Engineer: The target is Ubiquitin-like protein 5: MIEVVCNDRLGKKVLVKCNTDDTIGDLKKLIAAQTGTHWNKIVLKKWYTIFKDHVSLGDYEIHDGMNLELYYQ

The starting antibody Fv, numbered sequentially along each chain, is: VH: EVQLVQSGAEVKKPGSSVKVSCKASGGTFSISIFSWVRQAPGQGLEWMGGILTKLDITNYAQKFQGRVTITADESTSTAYMELSSLRSEDTAVYYCARGPFRGDDSVFESWGQGTLVTVSS VL: NFMLTQPHSVSESPGKTVTISCTRSSGRIGLHSVYWYQQRPGSAPTTVIYRDDERPSGVPDRFSGSIDSSSNSASLTISGLKTEDEADYYCQSSDVRSTSAVFGGGTKLTVL

This is the structural model for those sequences.
């Protein structure tokens, strides 16, 4: 169990508890549930990396407390 | 689409500093990355660093850590790169680059025209 | 940290097909999107492929990108070569933990 910090365009934080075995798509669905948007409208980034939906958080080496950038399409 | 216009060419002496500007127009401003990439004569593209706007968070290539400072002024839509302690090997064309406003596009989609900085005695 | 390795130069005749490779030294190539840029002399780079295999508007469909996980590489393929394709080509990718962007060394394409 880890917690990731998703920062939106306005600098507001969405805190999400998840597992490293979850995919990026799973994380988007958790964010969607908290924010009331469709998961497929969400883009997650970290600087120059745009995260791919089918890859696990663990494969990206996303760790507890990591800050991610959150965009809505 | 975002258009990037950079400041003009500069000739500098070793040991001095240069500050290159990059003005963005034609887009909206949200969290995005302004990046600086240089190209020495006959050489490839070299990433120097970037700034994540709105949050004012910077990230520099280790090679330039301590010599480069990247800033942004959101009120004028302008990013700046300052490189200090110039050497002859810093002679290069300096590009700014920015991704479009939408989050699913390339971070290096829009490029400025480049600024030639020549370091010579 | 990682490197992207490209051949220094490639050449091919008009009408033929060329493939430019881009090999990632560490980390899996397929996890981080690969972008390709074309640079003509005296000009800023322009994007010809983004997100591994997508083309921006205005880029001819004879430009294609691909990923080969087994060799840990990306490729830019240009079919139906035209003399206007003569340029330098750079791949670019990234890494989450280092938060850096990395360009390949560049490939000079000569169309003979």
């Amino acid at each position: 169990m880890i917690e990731v910090v998703c920062n939106d365009r306005l600098g507001k934080k969405v805190l999400v508890k998840c597992n490293t075995d979850d995919t990026i798509g799973d994380l988007k669905k958790l964010i969607a549930a908290q924010t009331g948007t469709h998961w497929n409208k969400i883009v997650l980034k970290k600087w120059y990396t745009i995260f791919k939906d089918h890859v696990s958080l663990g494969d990206y080496e996303i760790h507890d407390g990591m800050n991610l950038e959150l965009y809505y399409q | 689409e975002v258009q990037l216009v950079q400041s003009g060419a500069e000739v500098k002496k070793p040991g001095s500093s240069v500050k290159v500007s990059c003005k963005a127009s034609g887009g909206t401003f949200s969290i995005s990355i302004f990046s600086w990439v240089r190209q020495a004569p006959g050489q490839g593209l070299e990433w120097m660093g970037g700034i994540l706007t709105k949050l004012d968070i910077t990230n520099y290539a280790q090679k330039f850590q301590g010599r480069v400072t990247i800033t942004a002024d959101e009120s004028t839509s302008t990013a700046y790169m300052e490189l200090s302690s110039l050497r002859s090997e810093d002679t290069a064309v300096y590009y700014c680059a920015r991704g479009p406003f939408r989050g699913d596009d390339s971070v290096f989609e829009s490029w400025g025209q480049g600024t030639l900085v020549t370091v010579s005695s | 940290n990682f490197m992207l390795t490209q051949p220094h130069s490639v050449s091919e005749s008009p009408g033929k097909t060329v493939t430019i490779s881009c090999t990632r030294s560490s980390g899996r190539i397929g996890l981080h999107s690969v972008y390709w840029y074309q640079q003509r002399p005296g000009s800023a780079p322009t994007t010809v492929i983004y997100r591994d295999d997508e083309r921006p508007s205005g880029v001819p469909d004879r430009f294609s990108g691909s990923i080969d996980s087994s060799s840990n590489s990306a490729s830019l393929t240009i079919s139906g070569l035209k003399t206007e394709d003569e340029a330098d080509y750079y791949c670019q990718s990234s890494d989450v933990r280092s938060t850096s962007a990395v360009f390949g060394g560049g490939t000079k394409l000569t169309v003979l």

Analyst: Every structure and every effect on binding here is computed rather than measured, reflecting how a prediction model judges the interface.

Engineer: What does VH G50E do to the interaction with the target?

Analyst: It is predicted to loosen it severely. VH Gly50, in CDR-H2, only grazes the target's Trp47 and Tyr48, and with glutamate no reliable pose emerges. There may be too little room for a side chain beside those rings. The starting design remains the baseline.

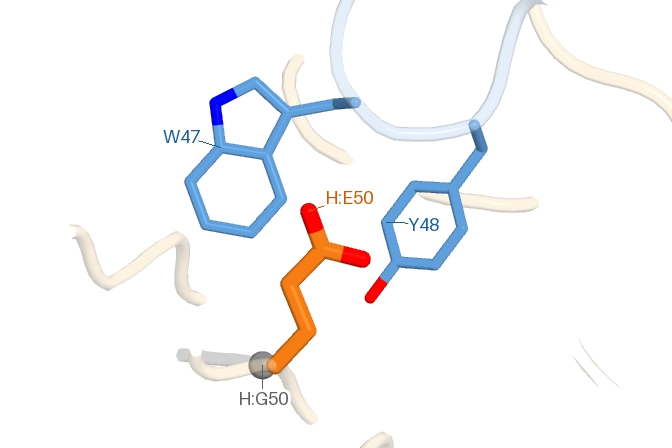
VH G50E overlaid on the earlier pose near target Trp47 and Tyr48, with the old residue gray, the new one orange and the target's residues blue. Here and below, any dashes link polar atoms that lie close in one sampled model; the discussion ignores those that don't recur across predictions.

Engineer: Do VL R28S and VL L31V together improve recognition of the target?

Analyst: No, predicted recognition is about the same, so neither is kept. In CDR-L1, VL Ser28 gives up the salt bridge to target Asp59. VL Val31 retains the packing on target Val55 and Tyr60 and the backbone hydrogen bond to Tyr60, and also reaches Asp59. The bridge may be dispensable, or new packing may offset its loss.

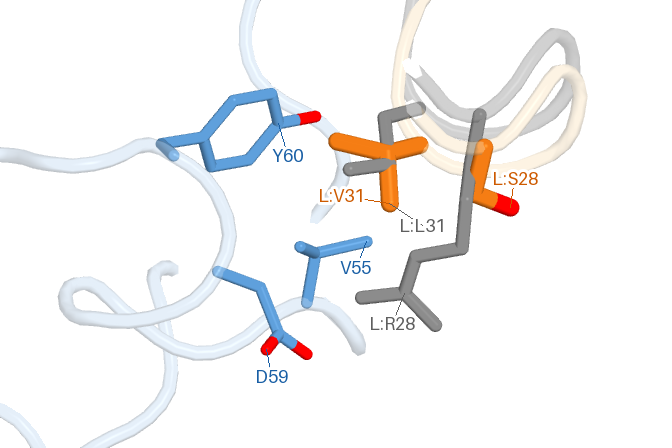
VL R28S and VL L31V with target Val55, Asp59 and Tyr60.

Engineer: Is the VL V96F variant an improvement over the baseline?

Analyst: No, it's a predicted step backward. VL Val96, in CDR-L3, rests against target Lys46, Thr49 and Phe51. Phenylalanine leaves Thr49 and extends to the target's Tyr60, Glu61, Ile62 and Met66. It touches more, yet the compact valine apparently fits better, and it stays.

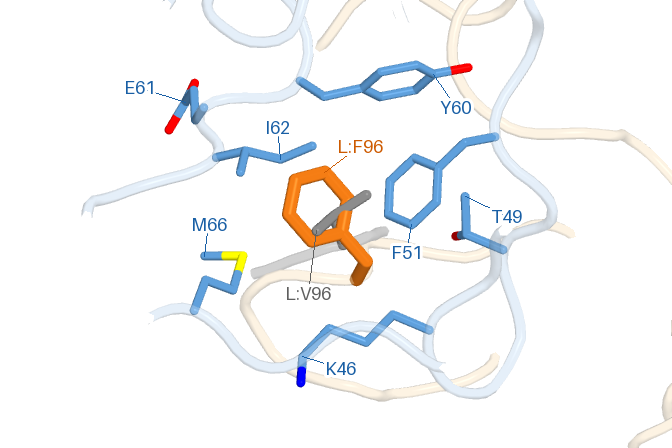
VL V96F among target Lys46, Thr49, Phe51, Tyr60, Glu61, Ile62 and Met66.

Engineer: Do VL G30D and VL V96G leave binding intact?

Analyst: No, they badly impair predicted binding. In the baseline, the VL Gly30 backbone hydrogen-bonds to target Lys52, and VL Val96 supplies packing around target Phe51. The variant cannot be placed with confidence. Aspartate could strain CDR-L1 and glycine could leave a cavity, but their effects can't be separated.

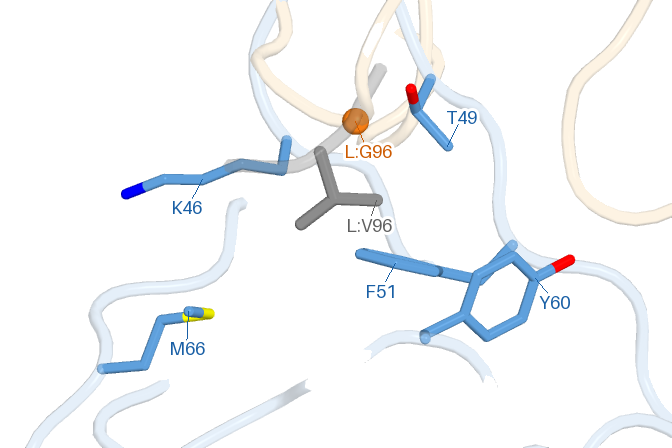
VL V96G overlaid on the earlier pose near target Lys46, Thr49 and Phe51.

Engineer: How does VL R97Y affect the interaction?

Analyst: It loosens the modelled interaction. VL Arg97, in CDR-L3, forms a salt bridge with target Glu61, whereas tyrosine lies against target His63. The lost charge pair, the bulky ring or both may be responsible.

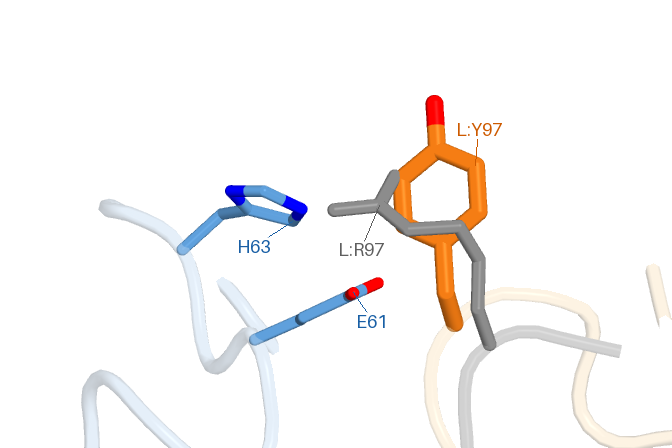
VL R97Y with target Glu61 and His63.

Engineer: Does VL T99I confer better recognition?

Analyst: No, predicted recognition worsens sharply. VL Thr99, in CDR-L3, sits against target Lys46 and Trp47, and isoleucine yields no dependable pose. This spot may need something as small or as polar as threonine.

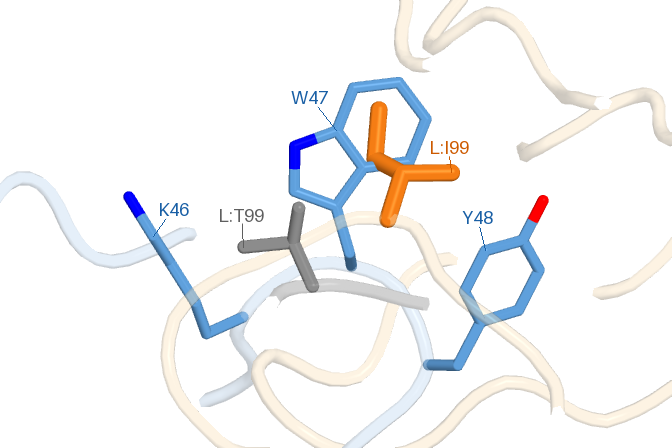
VL T99I overlaid on the earlier pose near target Lys46, Trp47 and Tyr48.

Engineer: Does the VL S100G variant improve on the baseline?

Analyst: No, it's computed to be a step backward. Either residue at this CDR-L3 position only brushes target Tyr48, though VH Ile57 loses its packing on target Trp47. The local contacts explain little; glycine may make the loop too flexible.

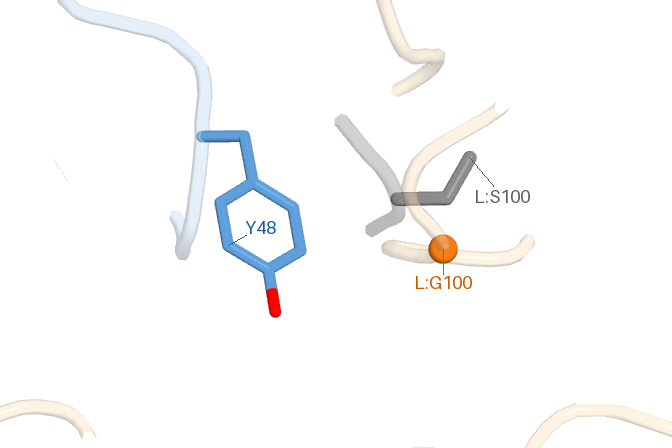
VL S100G beside target Tyr48.

Engineer: Does binding stay intact with VH K54F?

Analyst: Yes, and predicted binding improves. VH Lys54, in CDR-H2, hardly meets target Arg9, while phenylalanine packs against it. VH Leu55 also gains contact with target Asn7, and VH Phe101 with target Leu70 and Tyr71. The swap plausibly removes repulsion between positive charges and offers a flat ring for the arginine to lie on. This variant becomes the baseline.

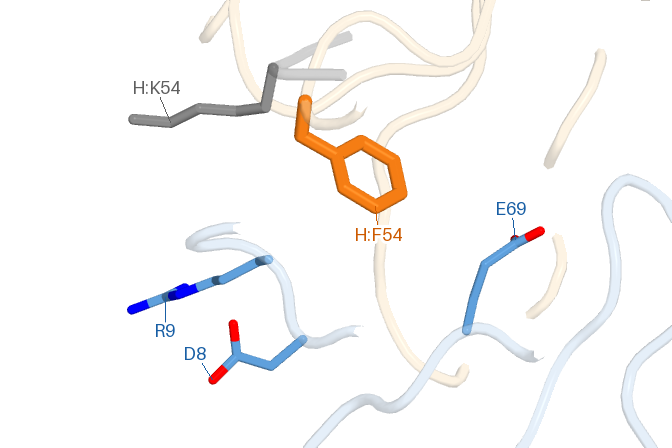
VH K54F with target Asp8, Arg9 and Glu69.

Engineer: What does VH F54H then do to the interaction?

Analyst: Nothing notable; the predicted interaction holds. Histidine keeps the contact with target Arg9 and adds packing and a hydrogen bond to target Tyr71, while CDR-H3 loses some packing nearby. Either ring seems to suit the arginine. The baseline keeps phenylalanine.

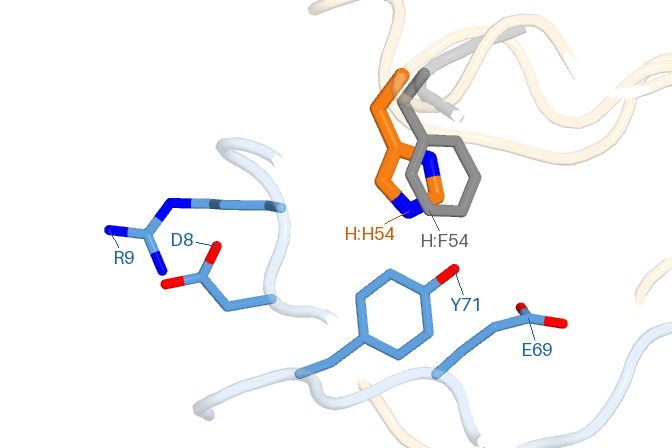
VH F54H with target Asp8, Arg9, Glu69 and Tyr71.

Engineer: Is the target recognized better with VH D104F?

Analyst: No, modelled recognition is essentially unaffected. VH Asp104, in CDR-H3, skims target Ile50, and phenylalanine reaches target Val43 and Gln73. Meanwhile VH Phe101 loses packing on target Arg9, Glu69 and Leu70, so the gains and losses may cancel. The swap isn't kept.

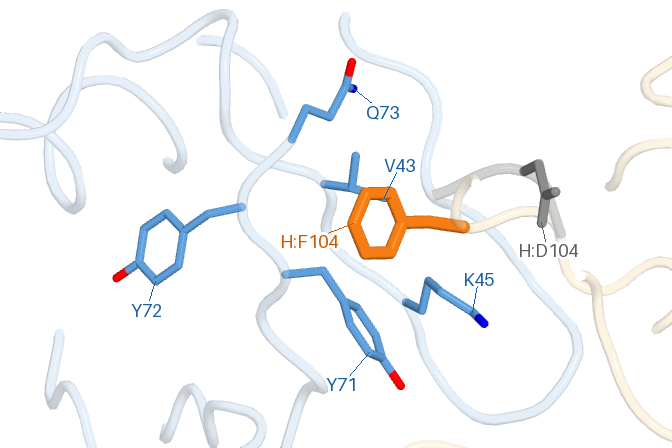
VH D104F with target Val43, Lys45, Tyr71, Tyr72 and Gln73.

Engineer: Is the variant with VH R102V and VL S94I an improvement?

Analyst: No, it's a predicted setback. In CDR-H3, VH Val102 still touches target Tyr71 but lacks the arginine's backbone hydrogen bond to target Lys45. In CDR-L3, VL Ile94 still touches target Tyr48, but has no hydroxyl to replace serine's hydrogen bonds to the Tyr48 backbone and Thr49. Either loss could matter.

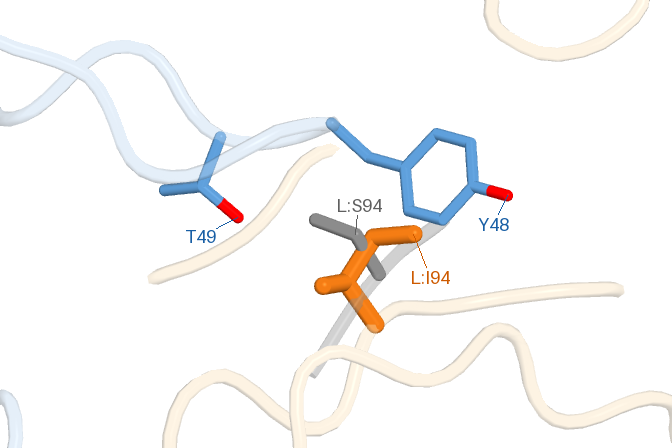
VL S94I with target Tyr48 and Thr49.

Engineer: Do VH I51P and VL L31I preserve binding?

Analyst: No, they greatly impair computed binding. VH Ile51 only grazes target Trp47. Proline meets target Tyr48 instead, while VH Ile33 and VH Leu52 lose their hold on target Trp47. VL Ile31 stays against target Tyr60 but loses leucine's backbone hydrogen bond to it and the contact with target Val55. Proline may distort CDR-H2, though neither swap is isolated.

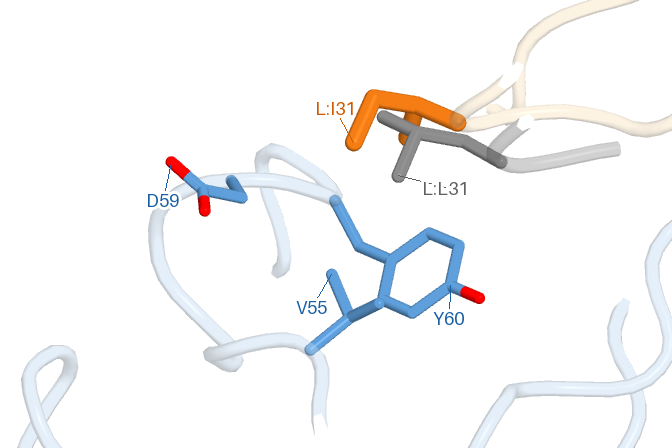
VL L31I with target Val55, Asp59 and Tyr60.

Engineer: What happens to the interaction with VH G50F and VL A101Y?

Analyst: It is expected to loosen drastically, and no trustworthy pose remains. VH Gly50 lies near target Trp47 and Tyr48, and VL Ala101, in CDR-L3, packs against that same Tyr48. Large rings in place of these tiny residues probably crowd the tyrosine's pocket, though either swap might be enough.

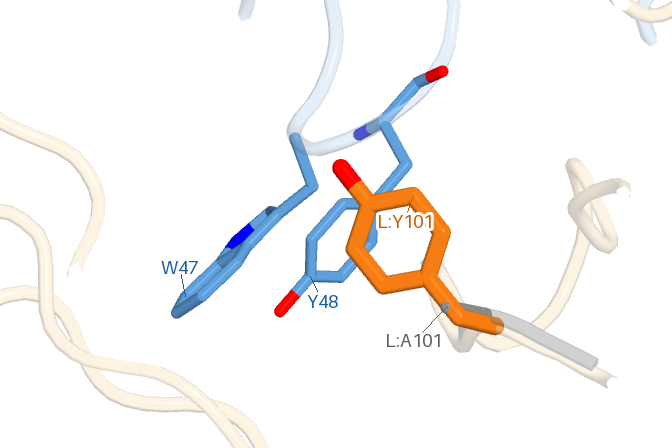
VL A101Y overlaid on the earlier pose near target Trp47 and Tyr48.

Engineer: Do VH T58N and VL D52Y confer improved recognition?

Analyst: No, predicted recognition is far worse. VH Thr58, in CDR-H2, scarcely reaches target Trp47, while VL Asp52, in CDR-L2, forms a salt bridge with target Lys52. Tyrosine cannot supply that charge, but with paired swaps and no convincing pose, the cause is uncertain.

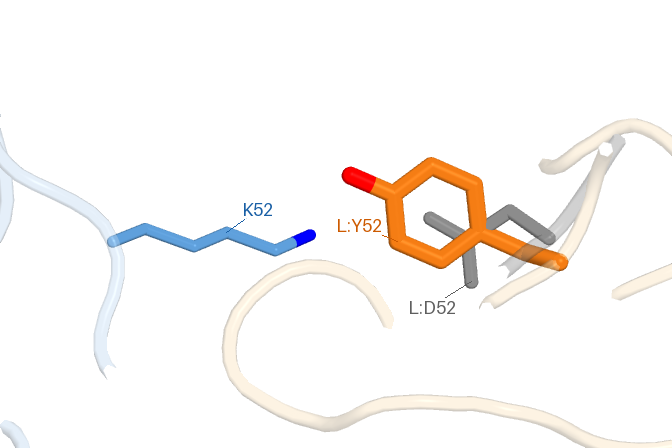
VL D52Y overlaid on the earlier pose near target Lys52.

Engineer: Does the variant with VH R102E and VL R97V beat the baseline?

Analyst: Yes, it's a predicted improvement. VH Glu102 stays against target Tyr71, gives up the backbone hydrogen bond to target Lys45 and forms a salt bridge with target Arg9. VL Val97 packs against target Glu61, which VL Arg97 only brushes in this baseline, so there is no longer a bridge to lose there. Pairing a negative charge with Arg9 is a plausible benefit, but neither swap can take sole credit. Both join VH K54F in the baseline.

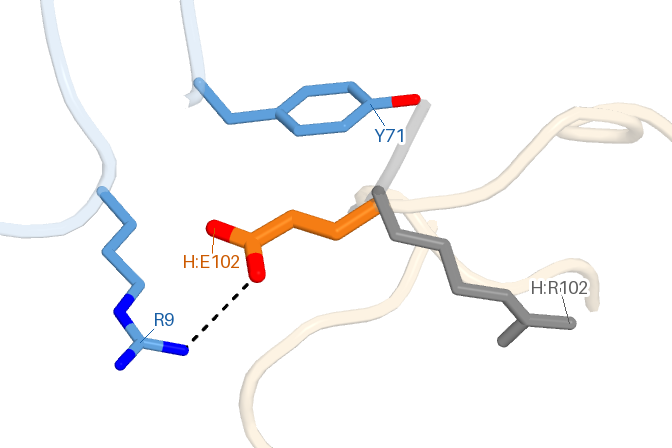
VH R102E with target Arg9 and Tyr71.

Engineer: Do VH I57T and VH F101L leave binding intact?

Analyst: Yes, predicted binding is essentially untouched. VH position 57 makes only glancing contact with target Trp47 either way. VH Leu101 keeps the backbone hydrogen bond to target Lys45 and the packing on Tyr71, but loses the ring's packing on Lys45 and Glu69. VH Phe54 gains contact with target Asp8 and Tyr71, which may compensate. Neither swap is carried forward.

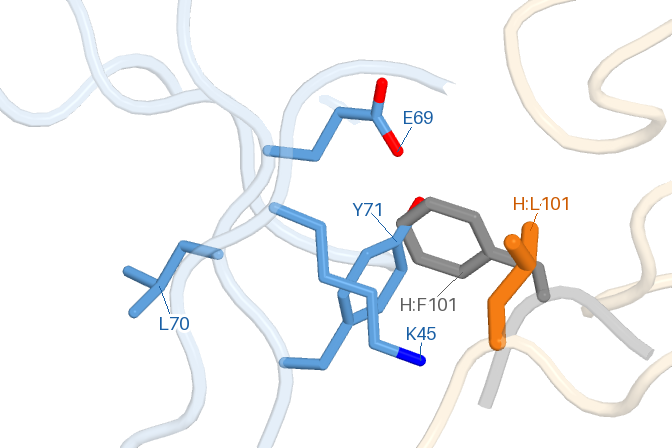
VH F101L with target Lys45, Glu69, Leu70 and Tyr71.

Engineer: What do VH G50Y and VH I51R do to the interaction?

Analyst: They loosen it in the prediction. Where glycine made little contact, VH Tyr50 presses on target Trp47 and Tyr48 and hydrogen-bonds to target Glu69. VH Arg51 loses even isoleucine's faint touch on target Trp47. VH Ile33 comes away from both target rings, and VH Leu52 from the tryptophan, suggesting that the added bulk displaces existing packing. The baseline stands.

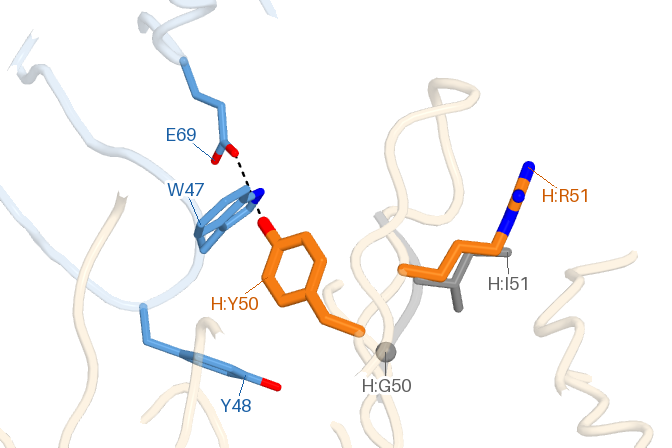
VH G50Y and VH I51R with target Trp47, Tyr48 and Glu69.

Engineer: Which design comes out best overall?

Analyst: The one carrying VH K54F, VH R102E and VL R97V, which has a confidently modelled interface and is predicted to be far better than the start: VH: EVQLVQSGAEVKKPGSSVKVSCKASGGTFSISIFSWVRQAPGQGLEWMGGILTFLDITNYAQKFQGRVTITADESTSTAYMELSSLRSEDTAVYYCARGPFEGDDSVFESWGQGTLVTVSS VL: NFMLTQPHSVSESPGKTVTISCTRSSGRIGLHSVYWYQQRPGSAPTTVIYRDDERPSGVPDRFSGSIDSSSNSASLTISGLKTEDEADYYCQSSDVVSTSAVFGGGTKLTVL

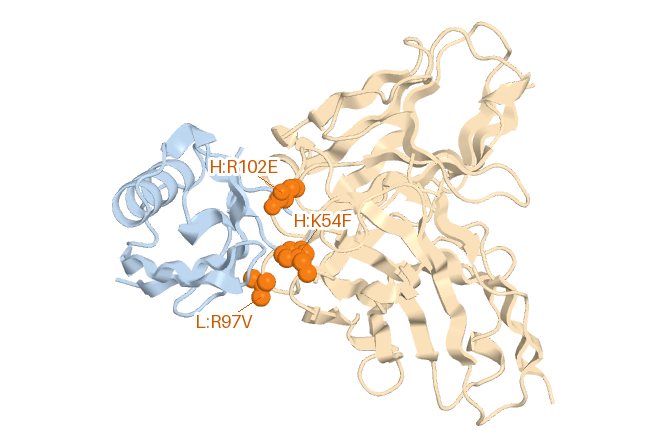
The whole final complex, with the target pale blue, the binder pale orange and the side chains that differ from the start as orange spheres.

Engineer: What does this target want from a binder?

Analyst: The predictions favor a close fit around the target's Trp47 and Tyr48. VH Ile33, Leu52, Val107 and Phe108 provide hydrophobic packing, while VH Ser35, VH Trp47 and VL Ser94 hydrogen-bond to target Tyr48. Small residues are favored alongside them, at VH Gly50, VL Thr99 and VL Ala101.

Near target Arg9, the predictions favor a ring at VH 54, either phenylalanine or histidine, over lysine. They also favor glutamate at VH 102, at least together with valine at VL 97. Elsewhere, compact VL Val96 suits the patch at target Lys46, Thr49 and Phe51, and leucine or valine at VL 31 covers target Val55 and Tyr60 while keeping the backbone hydrogen bond.

The things to avoid appear to be bulk beside target Trp47 and Tyr48, loss of the hydrogen bonds there, aromatic rings at VL 96 or 97, and new glycines or prolines in the binding loops. Extra contacts alone are a poor guide, since several swaps add them without improving predicted binding.